# Binding a Class B Acid Phosphatase with a Helical Minibinder

The target is a class B acid phosphatase from Geomonas. Its site combines helical segments bearing aromatic side chains with loops that offer charges and methionines.

Target sequence: MRRIKAAMMALALYSALGSSAGATSARYVTLDGLEKSLPTTPIVAGFDIDDTVLFSTPAYSYGANNGEGPGGTNRYGADYLANPQFRKDLNQYLDKFSMKKKAGEELIAMHKRRGDTIVFITKRNCYDDDAEVIQKRMNKLFALTSQVFCTNEQSKTPYLEKTGARIYYGDADTDIEYSMQVKGDKVRPIRVERSRMSTNKGEYHPGKYGEEILADSEN

Starting minibinder, 67 residues: DDDDDDDDDDDDDERIQSLMEQVERAIEEGKVNDASKLWNKLVDAAKKSDADVDEIKELYKKILKLL

Computed backbone of the complex, before any changes:
């Protein structure tokens, strides 16, 4: 007797009719679902900073909007992001105006409750003691004893390998790409949604790589 | 004679407070560009100070709501 008759055919039809009409569904996960899916032993959890755990647009907006416009002088020039002085001011001073994202707080709290090691890996350009300044700020903001690694616009892949991260959170396409490029022990990339109010121009296409996306993580 | 040493902190606080009030007025009047420029001046005044910046961040959230 065919055990897949009406019940399995109805389940398959129900799944096809109820799930997706285009088979293009993003892979959303909840915070609780993510926590339950993690290994039972402590892991290394890696985080991007900008637009992942910090809404840093207020700090970057100072650089973008600190020009007098045409006919005046922008303190950092038209391409403020390429100006080393802006990058240094961002890390040293302006980042105090960055705001914690709720999604970042919740993710960090979850990993802290698990006893996980938390590290930050950022593409920021860091000069002099900038990495230490960012580290002290992040540790104060989130009550951590974490490390901060600046890649200075280079790939995060070597840092993911060196730290042994098992999971990595980021908003940008490159956060997912670098995680997927890790050789050996796999890194589980999780997309954190970028705030629609962010001025970040970095490539941002949630779901582009079939990655898991943290639901309701825009704020 | 260096009068700036003793008055700088008080002057910074007064300037920060004055700029906050100007940002608030620009927001109330719906002048987004003016509010953004004033917020930049406010950040510039406060970026190296020991002042708590929570109120300044709240003003930025109000500017975002106008955008």
């Amino acid at each position: 007797m065919r055990r897949i008759k009406a019940a399995m055919m109805a389940l398959a039809l129900y799944s096809a009719l109820g799930s997706s009409a285009g088979a293009t569904s993003a892979r959303y996960v909840t915070l609780d679902g993510l926590e339950k899916s993690l290994p039972t032993t402590p892991i290394v959890a890696g985080f991007d900073i900008d637009d992942t755990v910090l809404f840093s647009t207020p700090a970057y907006s100072y650089g973008a909007n600190n020009g007098e416009g045409p006919g005046g002088t922008n303190r950092y020039g038209a391409d403020y992001l390429a100006n080393p002085q802006f990058r240094k001011d961002l890390n040293q001073y302006l980042d105090k105006f960055s705001m914690k994202k709720k999604a970042g707080e919740e993710l960090i709290a979850m990993h802290k409750r698990r006893g996980d090691t938390i590290v930050f890996i950022t593409k920021r350009n860091c000069y002099d003691d900038d990495a230490e300044v960012i580290q002290k700020r992040m540790n104060k903001l989130f009550a951590l004893t974490s490390q901060v690694f600046c890649t200075n616009e280079q790939s995060k892949t070597p840092y993911l390998e060196k730290t042994g991260a098992r999971i990595y959170y980021g908003d940008a396409d490159t956060d997912i790409e670098y995680s997927m490029q890790v050789k050996g022990d796999k890194v589980r990339p999780i997309r954190v949604e970028r705030s629609r109010m962010s001025t970040n121009k970095g490539e941002y296409h949630p779901g582009k790589y079939g990655e898991e996306i943290l639901a309701d993580s825009e704020n | 004679d260096d009068d700036d040493d003793d008055d700088d902190d008080d002057d910074d606080d007064e300037r920060i407070q004055s700029l906050m009030e100007q940002v608030e007025r620009a927001i109330e009047e719906g002048k987004v560009n003016d509010a953004s420029k004033l917020w930049n001046k406010l950040v510039d005044a406060a970026k190296k100070s020991d002042a708590d910046v929570d109120e300044i961040k709240e003003l930025y959230k109000k500017i975002l709501k106008l955008l």

The binder's helix 2 lies against the target's Y62 and Y93, the following loop passes target K96, and helix 3 runs from target F97 toward M197. All structures and effects on binding here are calls made by a prediction model, not measurements. Each trial modifies the parent, the best design so far, and is compared with it.

## The two contact helices

Trial 1 makes D44S and L64F. In helix 2, D44 hydrogen-bonds to the target's Y62 and forms a salt bridge with R75; in helix 3, L64 rests on target F55 and M197. Scoring the pair suggests poorer binding, so the parent stays. Serine still touches Y62 but trades both polar links for a hydrogen bond to target E68, while phenylalanine keeps only M197. Either change could be responsible.

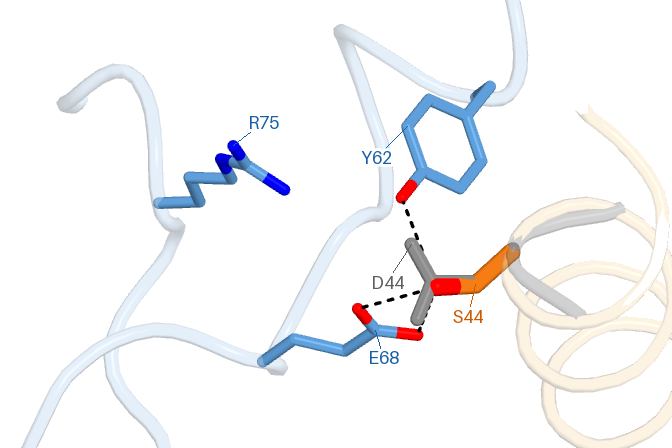
D44S beside target Y62, E68 and R75, with the old side chain gray, the new one orange and target residues blue. These views use one predicted model apiece and draw its polar contacts as dashes; the text follows the consensus of the predictions, so the two can differ.

Trial 2 combines D44E, at that same link to target Y62 and R75, with I56A in helix 3, where isoleucine leans on target F97. If these are engineered into the binder, the target is predicted to find it a tighter partner, and both carry forward. Glutamate keeps the hydrogen bond and salt bridge, while alanine only grazes F97. A longer acid and a smaller neighbor for F97 may let the helices settle better, though neither is tested alone.

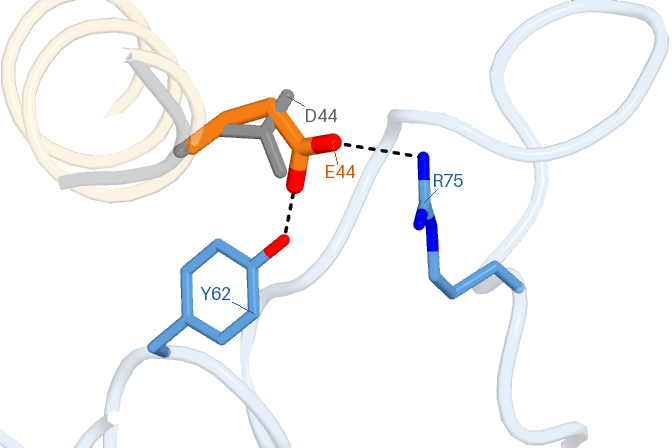
D44E with target Y62 and R75.

Trial 3 makes K47R and K57L. K47, in helix 2, lies against the target's Y93 and L94, near the like charge of R75. K57, in helix 3, covers target F97 and M99 and hydrogen-bonds to the backbone of K96 and S98. Think of this pair as a large predicted downgrade. Arginine remains near R75 and loses Y93. Leucine keeps the nonpolar contacts but cannot donate side-chain hydrogen bonds, a plausible source of the loss.

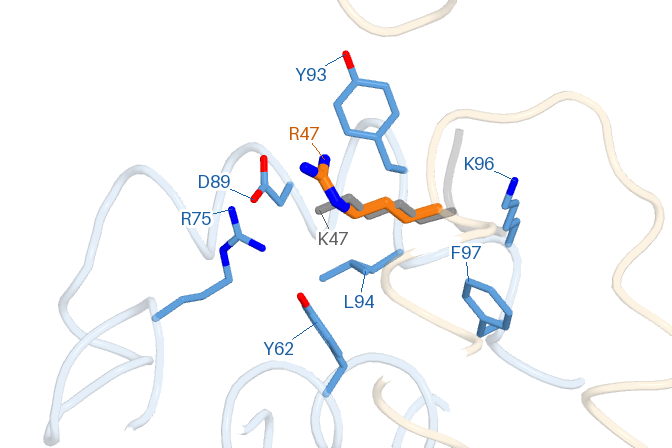
K47R among target residues including R75, Y93 and L94.

Trial 4 pairs E44A, at the link to target Y62 and R75, with Y60F. In helix 3, Y60 sits against the target's T57, P58 and S61, hydrogen-bonding to S61. Scoring this variant suggests weaker binding. Phenylalanine preserves the ring contacts without the hydrogen bond, and alanine merely touches Y62. Binder K41 also loses its salt bridge to target E68. Shedding these polar links together probably accounts for the decline.

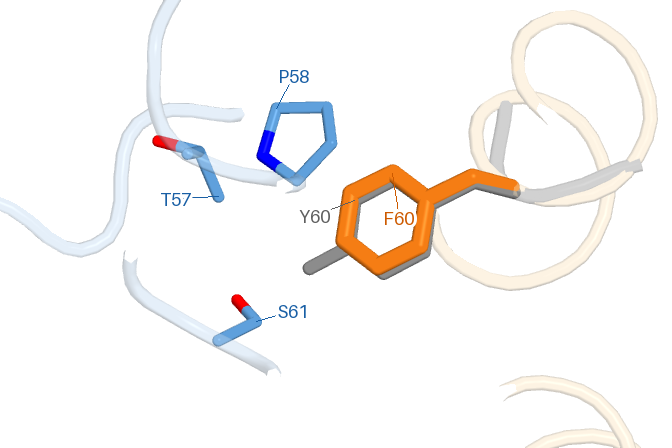
Y60F with target T57, P58 and S61.

## Helix 3 and its surroundings

Trial 5 combines K57L and Y60I, replacing the lysine that bonds to the target's K96 and S98 backbone and the ring that spans T57, P58 and S61. With these built in, the target is expected to find the binder a much looser partner. Leucine touches target P58, F97 and M99 without the backbone bonds, and isoleucine retains only P58. Nonpolar bulk apparently replaces neither a well-placed amine nor a broad ring.

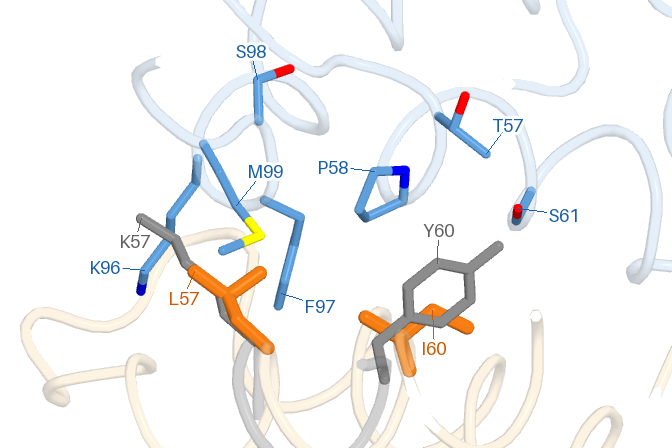
K57L and Y60I with target T57, P58, S61 and K96 through M99.

Trial 6 makes Y60Q and K61W. Y60 provides the ring against target T57, P58 and S61, and the adjacent K61 lies along target M99. Think of these as a major downgrade in modelled binding. Glutamine keeps P58 and the hydrogen bond to S61, while tryptophan turns to target F55 and M197, and contacts shift along helix 2 as well. A hydrogen bond from position 60 seems insufficient, although the bulky tryptophan may share the blame.

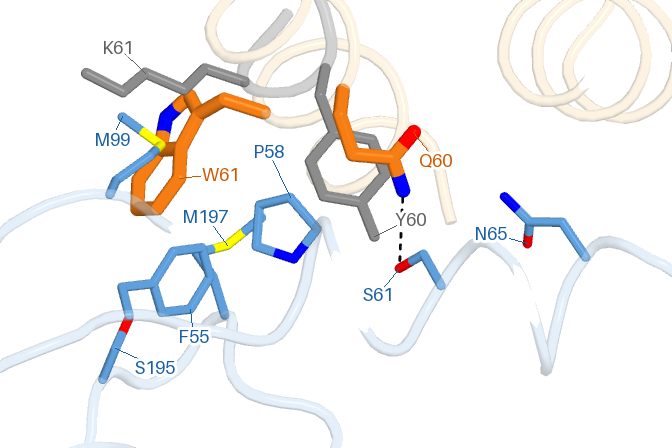
Y60Q and K61W with target residues including F55, P58, S61, M99 and M197.

Trial 7 joins K41R, at helix 2's salt bridge to target E68, with L64F, where leucine touches target F55 and M197. Scoring them suggests poorer binding. Arginine hardly reaches E68 despite keeping the charge, and phenylalanine again contacts only M197. Both trials containing L64F fall behind, hinting that a rigid ring fits poorly here, but neither isolates it.

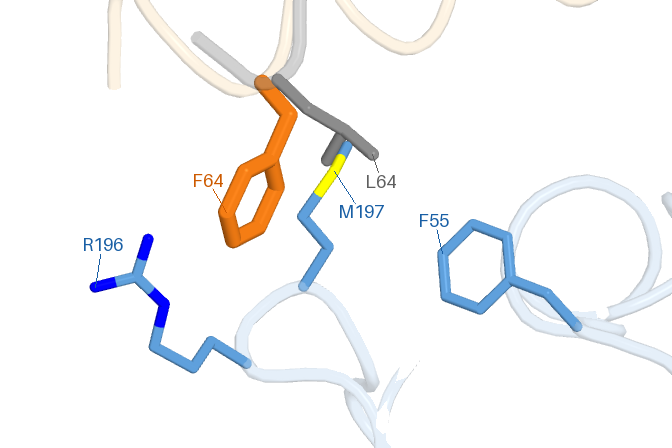
L64F with target F55, R196 and M197.

Trial 8 makes E44S and Y60F, revisiting the acid that engages target Y62 and R75 and the hydroxyl that bonds to target S61. Given both, the target is predicted to find the binder an essentially unchanged partner, and the parent stays. Phenylalanine keeps the ring contacts, while serine touches Y62 and hydrogen-bonds to target E68. Only position 44 differs from trial 4, so serine outperforms alanine here, probably through that bond. Binder K41's salt bridge disappears again, evidently without being essential.

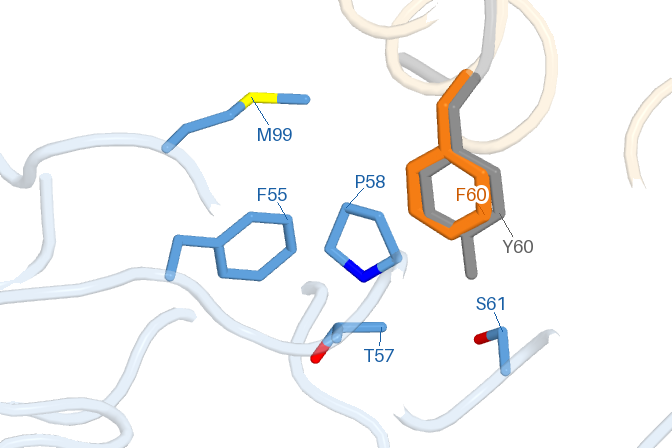
Y60F with target F55, T57, P58, S61 and M99.

## Around the target's K96 and F97

Trial 9 places A51L and V53H in the binder's loop. A51 just brushes the target's K96, and V53 nestles against K96 and F97. Think of the pair as a severe computed downgrade. The model cannot place the binder reliably, so the new contacts are unknown. Both side chains grow, and crowding at the loop is one possible cause.

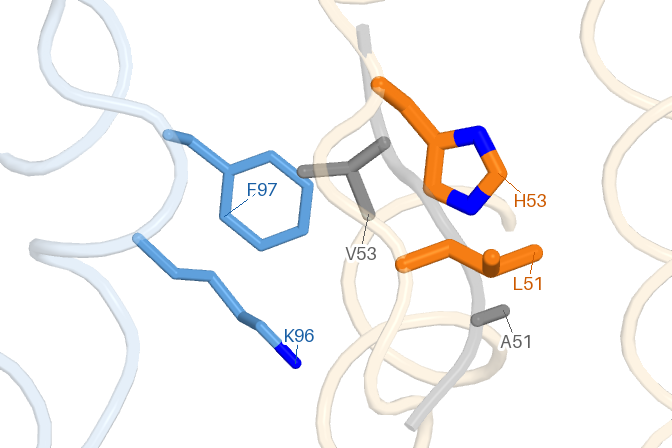
A51L and V53H beside target K96 and F97.

Trial 10 makes K41R and K57R, exchanging the lysines that meet target E68 and the K96 and S98 backbone. Scoring these substitutions suggests weaker binding. R41 has no consistent partner. R57 retains target F97, M99 and the bond to K96, but loses the bond to S98. Charge alone appears insufficient; lysine's compact amine may fit these backbone oxygens better than arginine's flat tip.

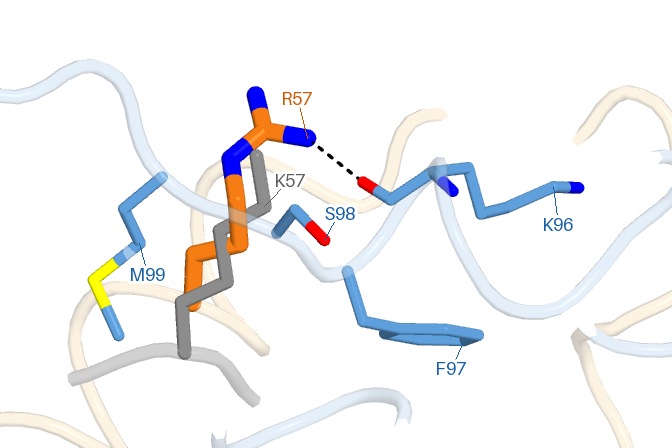
K57R with target K96, F97, S98 and M99.

Trial 11 introduces K57E and K61E. Both lysines lie against the target's M99, and K57 also supplies the backbone bonds. If both charges are reversed, the target is expected to find the binder a far looser partner. No dependable arrangement of the complex emerges. A carboxylate cannot donate hydrogen bonds to backbone oxygens, which makes K57E a reasonable suspect.

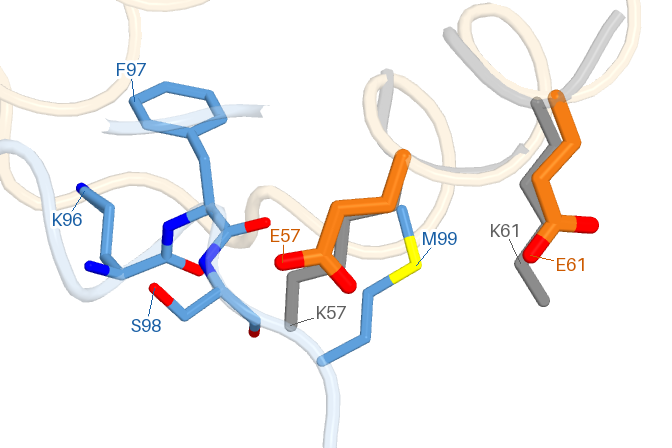
K57E and K61E, overlaid on the parent's pose, with target K96 through M99.

Trial 12 combines V43W and A56G. In helix 2, V43 fits against the target's Y62 and F97, while A56 lightly touches F97. Think of this as a large predicted setback for binding. The binder's position becomes uncertain. Tryptophan may overfill the space by those rings, and glycine may destabilize helix 3.

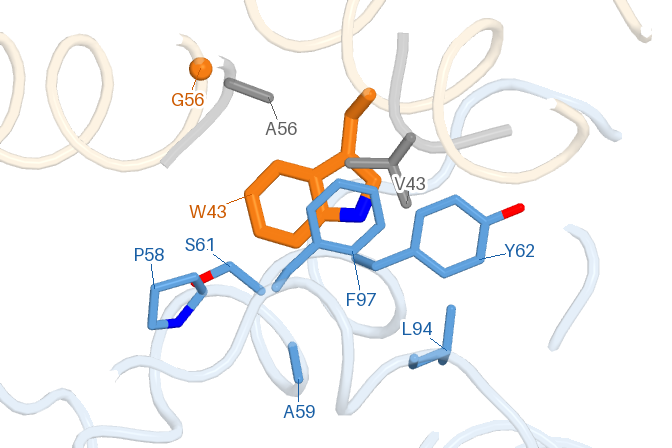
V43W and A56G among target residues including P58, Y62, L94 and F97.

Trial 13 makes K48V and V53W in the loop, where K48 lies along target Y93 and V53 meets K96 and F97. Scoring them suggests much poorer binding. Again the model finds no trustworthy placement. As in trial 9, a ring replaces V53, consistent with limited room there, although K48V may also contribute.

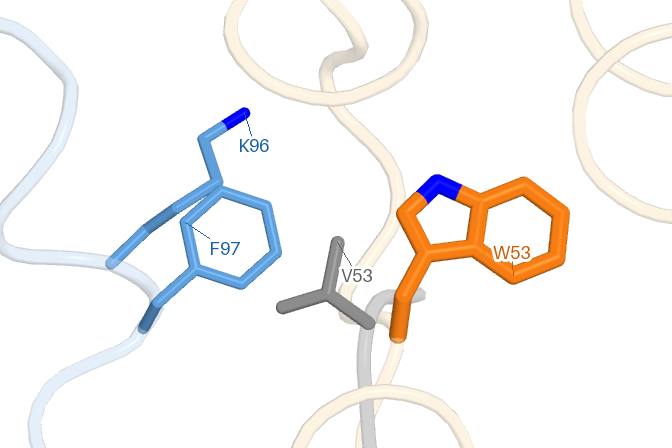
V53W beside target K96 and F97.

## The end of helix 2 and its neighbors

Trial 14 pairs K47Y, at the contact with target Y93 and L94, with K57D, at the bonds to the target's backbone. With this pair installed, the target is predicted to find the binder a much weaker partner. The modelled complex is too uncertain to read contacts from. An acid at 57 again removes a donor, which could explain the result and leaves tyrosine's own effect unresolved.

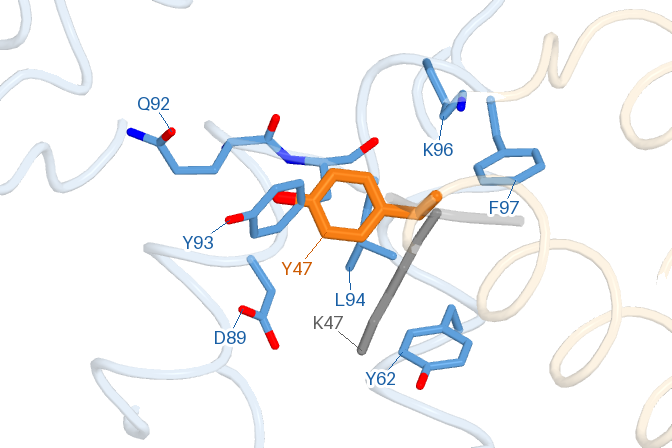
K47Y, overlaid on the parent's pose, with target residues including D89, Y93 and L94.

Trial 15 makes K41L and A46R in helix 2. K41 pairs with target E68, and A46 hydrogen-bonds through its backbone to target K96. Think of these as a steep downgrade in expected binding. Leucine loses the salt bridge and only skims target G69, while R46 keeps the backbone bond. Since trial 8 tolerates losing that bridge, the contacts do not explain so large a drop.

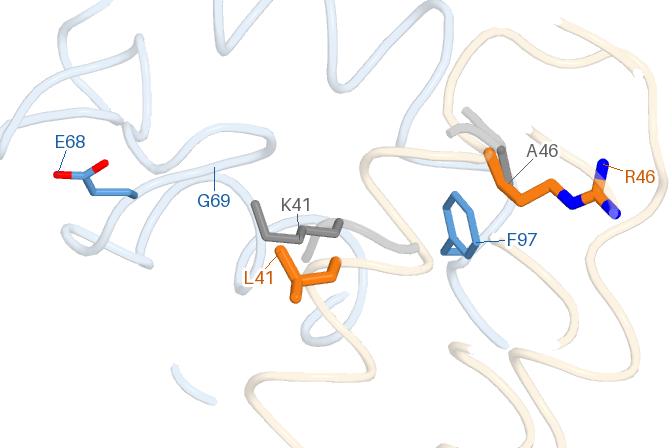
K41L and A46R with target E68, G69 and F97.

Trial 16 puts S49T and V53A in the loop. S49 makes a backbone hydrogen bond to the target's K96, and V53 touches K96 and F97. Scoring the pair suggests roughly unchanged binding, so neither is kept. Both positions preserve their contacts, and binder A51 gains a backbone bond to K96. The loop seems to accept small side chains that leave its backbone close to the target.

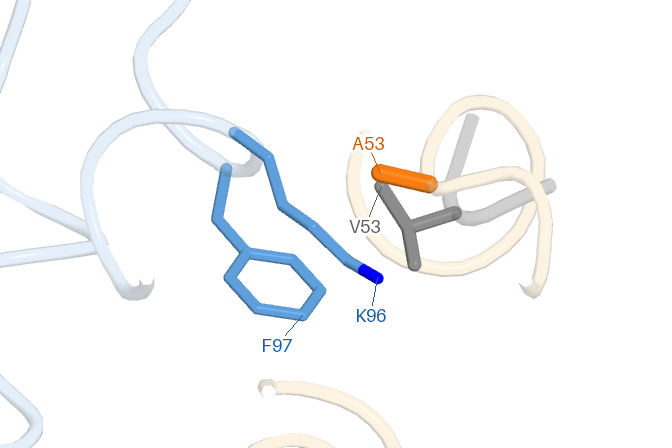
V53A with target K96 and F97.

Trial 17 combines K47M and L64Q. K47 touches the target's Y93 and L94 near positively charged R75, and L64 contacts target F55 and M197. If these are engineered in, the target is predicted to find the binder a tighter partner, and this becomes the parent. Methionine keeps Y93 and L94, adds target D89 and removes the like charge. Glutamine retains only M197, and binder Y60 loses its hydrogen bond. Relief of repulsion is a plausible explanation, but the substitutions are not separated.

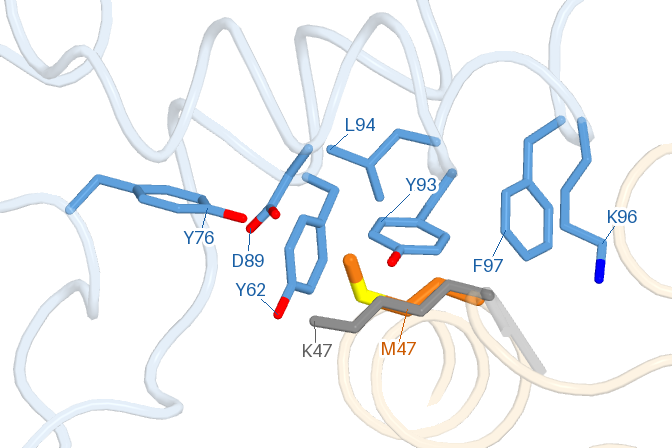
K47M among target residues including D89, Y93 and L94.

## The interface as a whole

The best design carries D44E, K47M, I56A and L64Q. It is predicted to bind far better than the start, with a confidently modelled interface.

Final sequence: DDDDDDDDDDDDDERIQSLMEQVERAIEEGKVNDASKLWNKLVEAAMKSDADVDEAKELYKKIQKLL

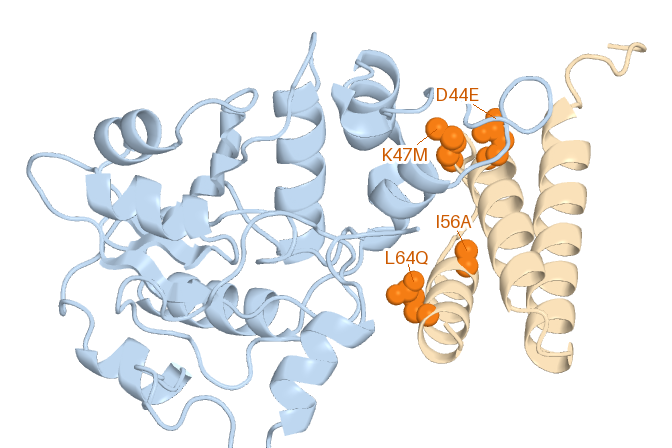
The final complex, with the target pale blue, the binder pale orange and side chains that differ from the start as orange spheres.

Because substitutions come in pairs, most preferences remain inferences. The predictions favor lysine at binder position 57, bonding to the target's K96 and S98 backbone, and an aromatic ring at 60 over target T57, P58 and S61, with the hydroxyl optional. Position 44 appears to need a polar partner for the target: glutamate reaches Y62 and R75, while serine can use E68. At 47 they favor a flexible, uncharged side chain against target Y93 and L94. Lysines remain at 41 and 61, and glutamine is accommodated at 64.

Around target K96 and F97, the predictions favor modest side chains: valine at binder position 43, alanine at 46 and 56, and valine or alanine at 53. They argue against bulk at 43, 46 and 53, acids or leucine at 57, loss of the ring at 60, phenylalanine at 64, and treating arginine as interchangeable with lysine.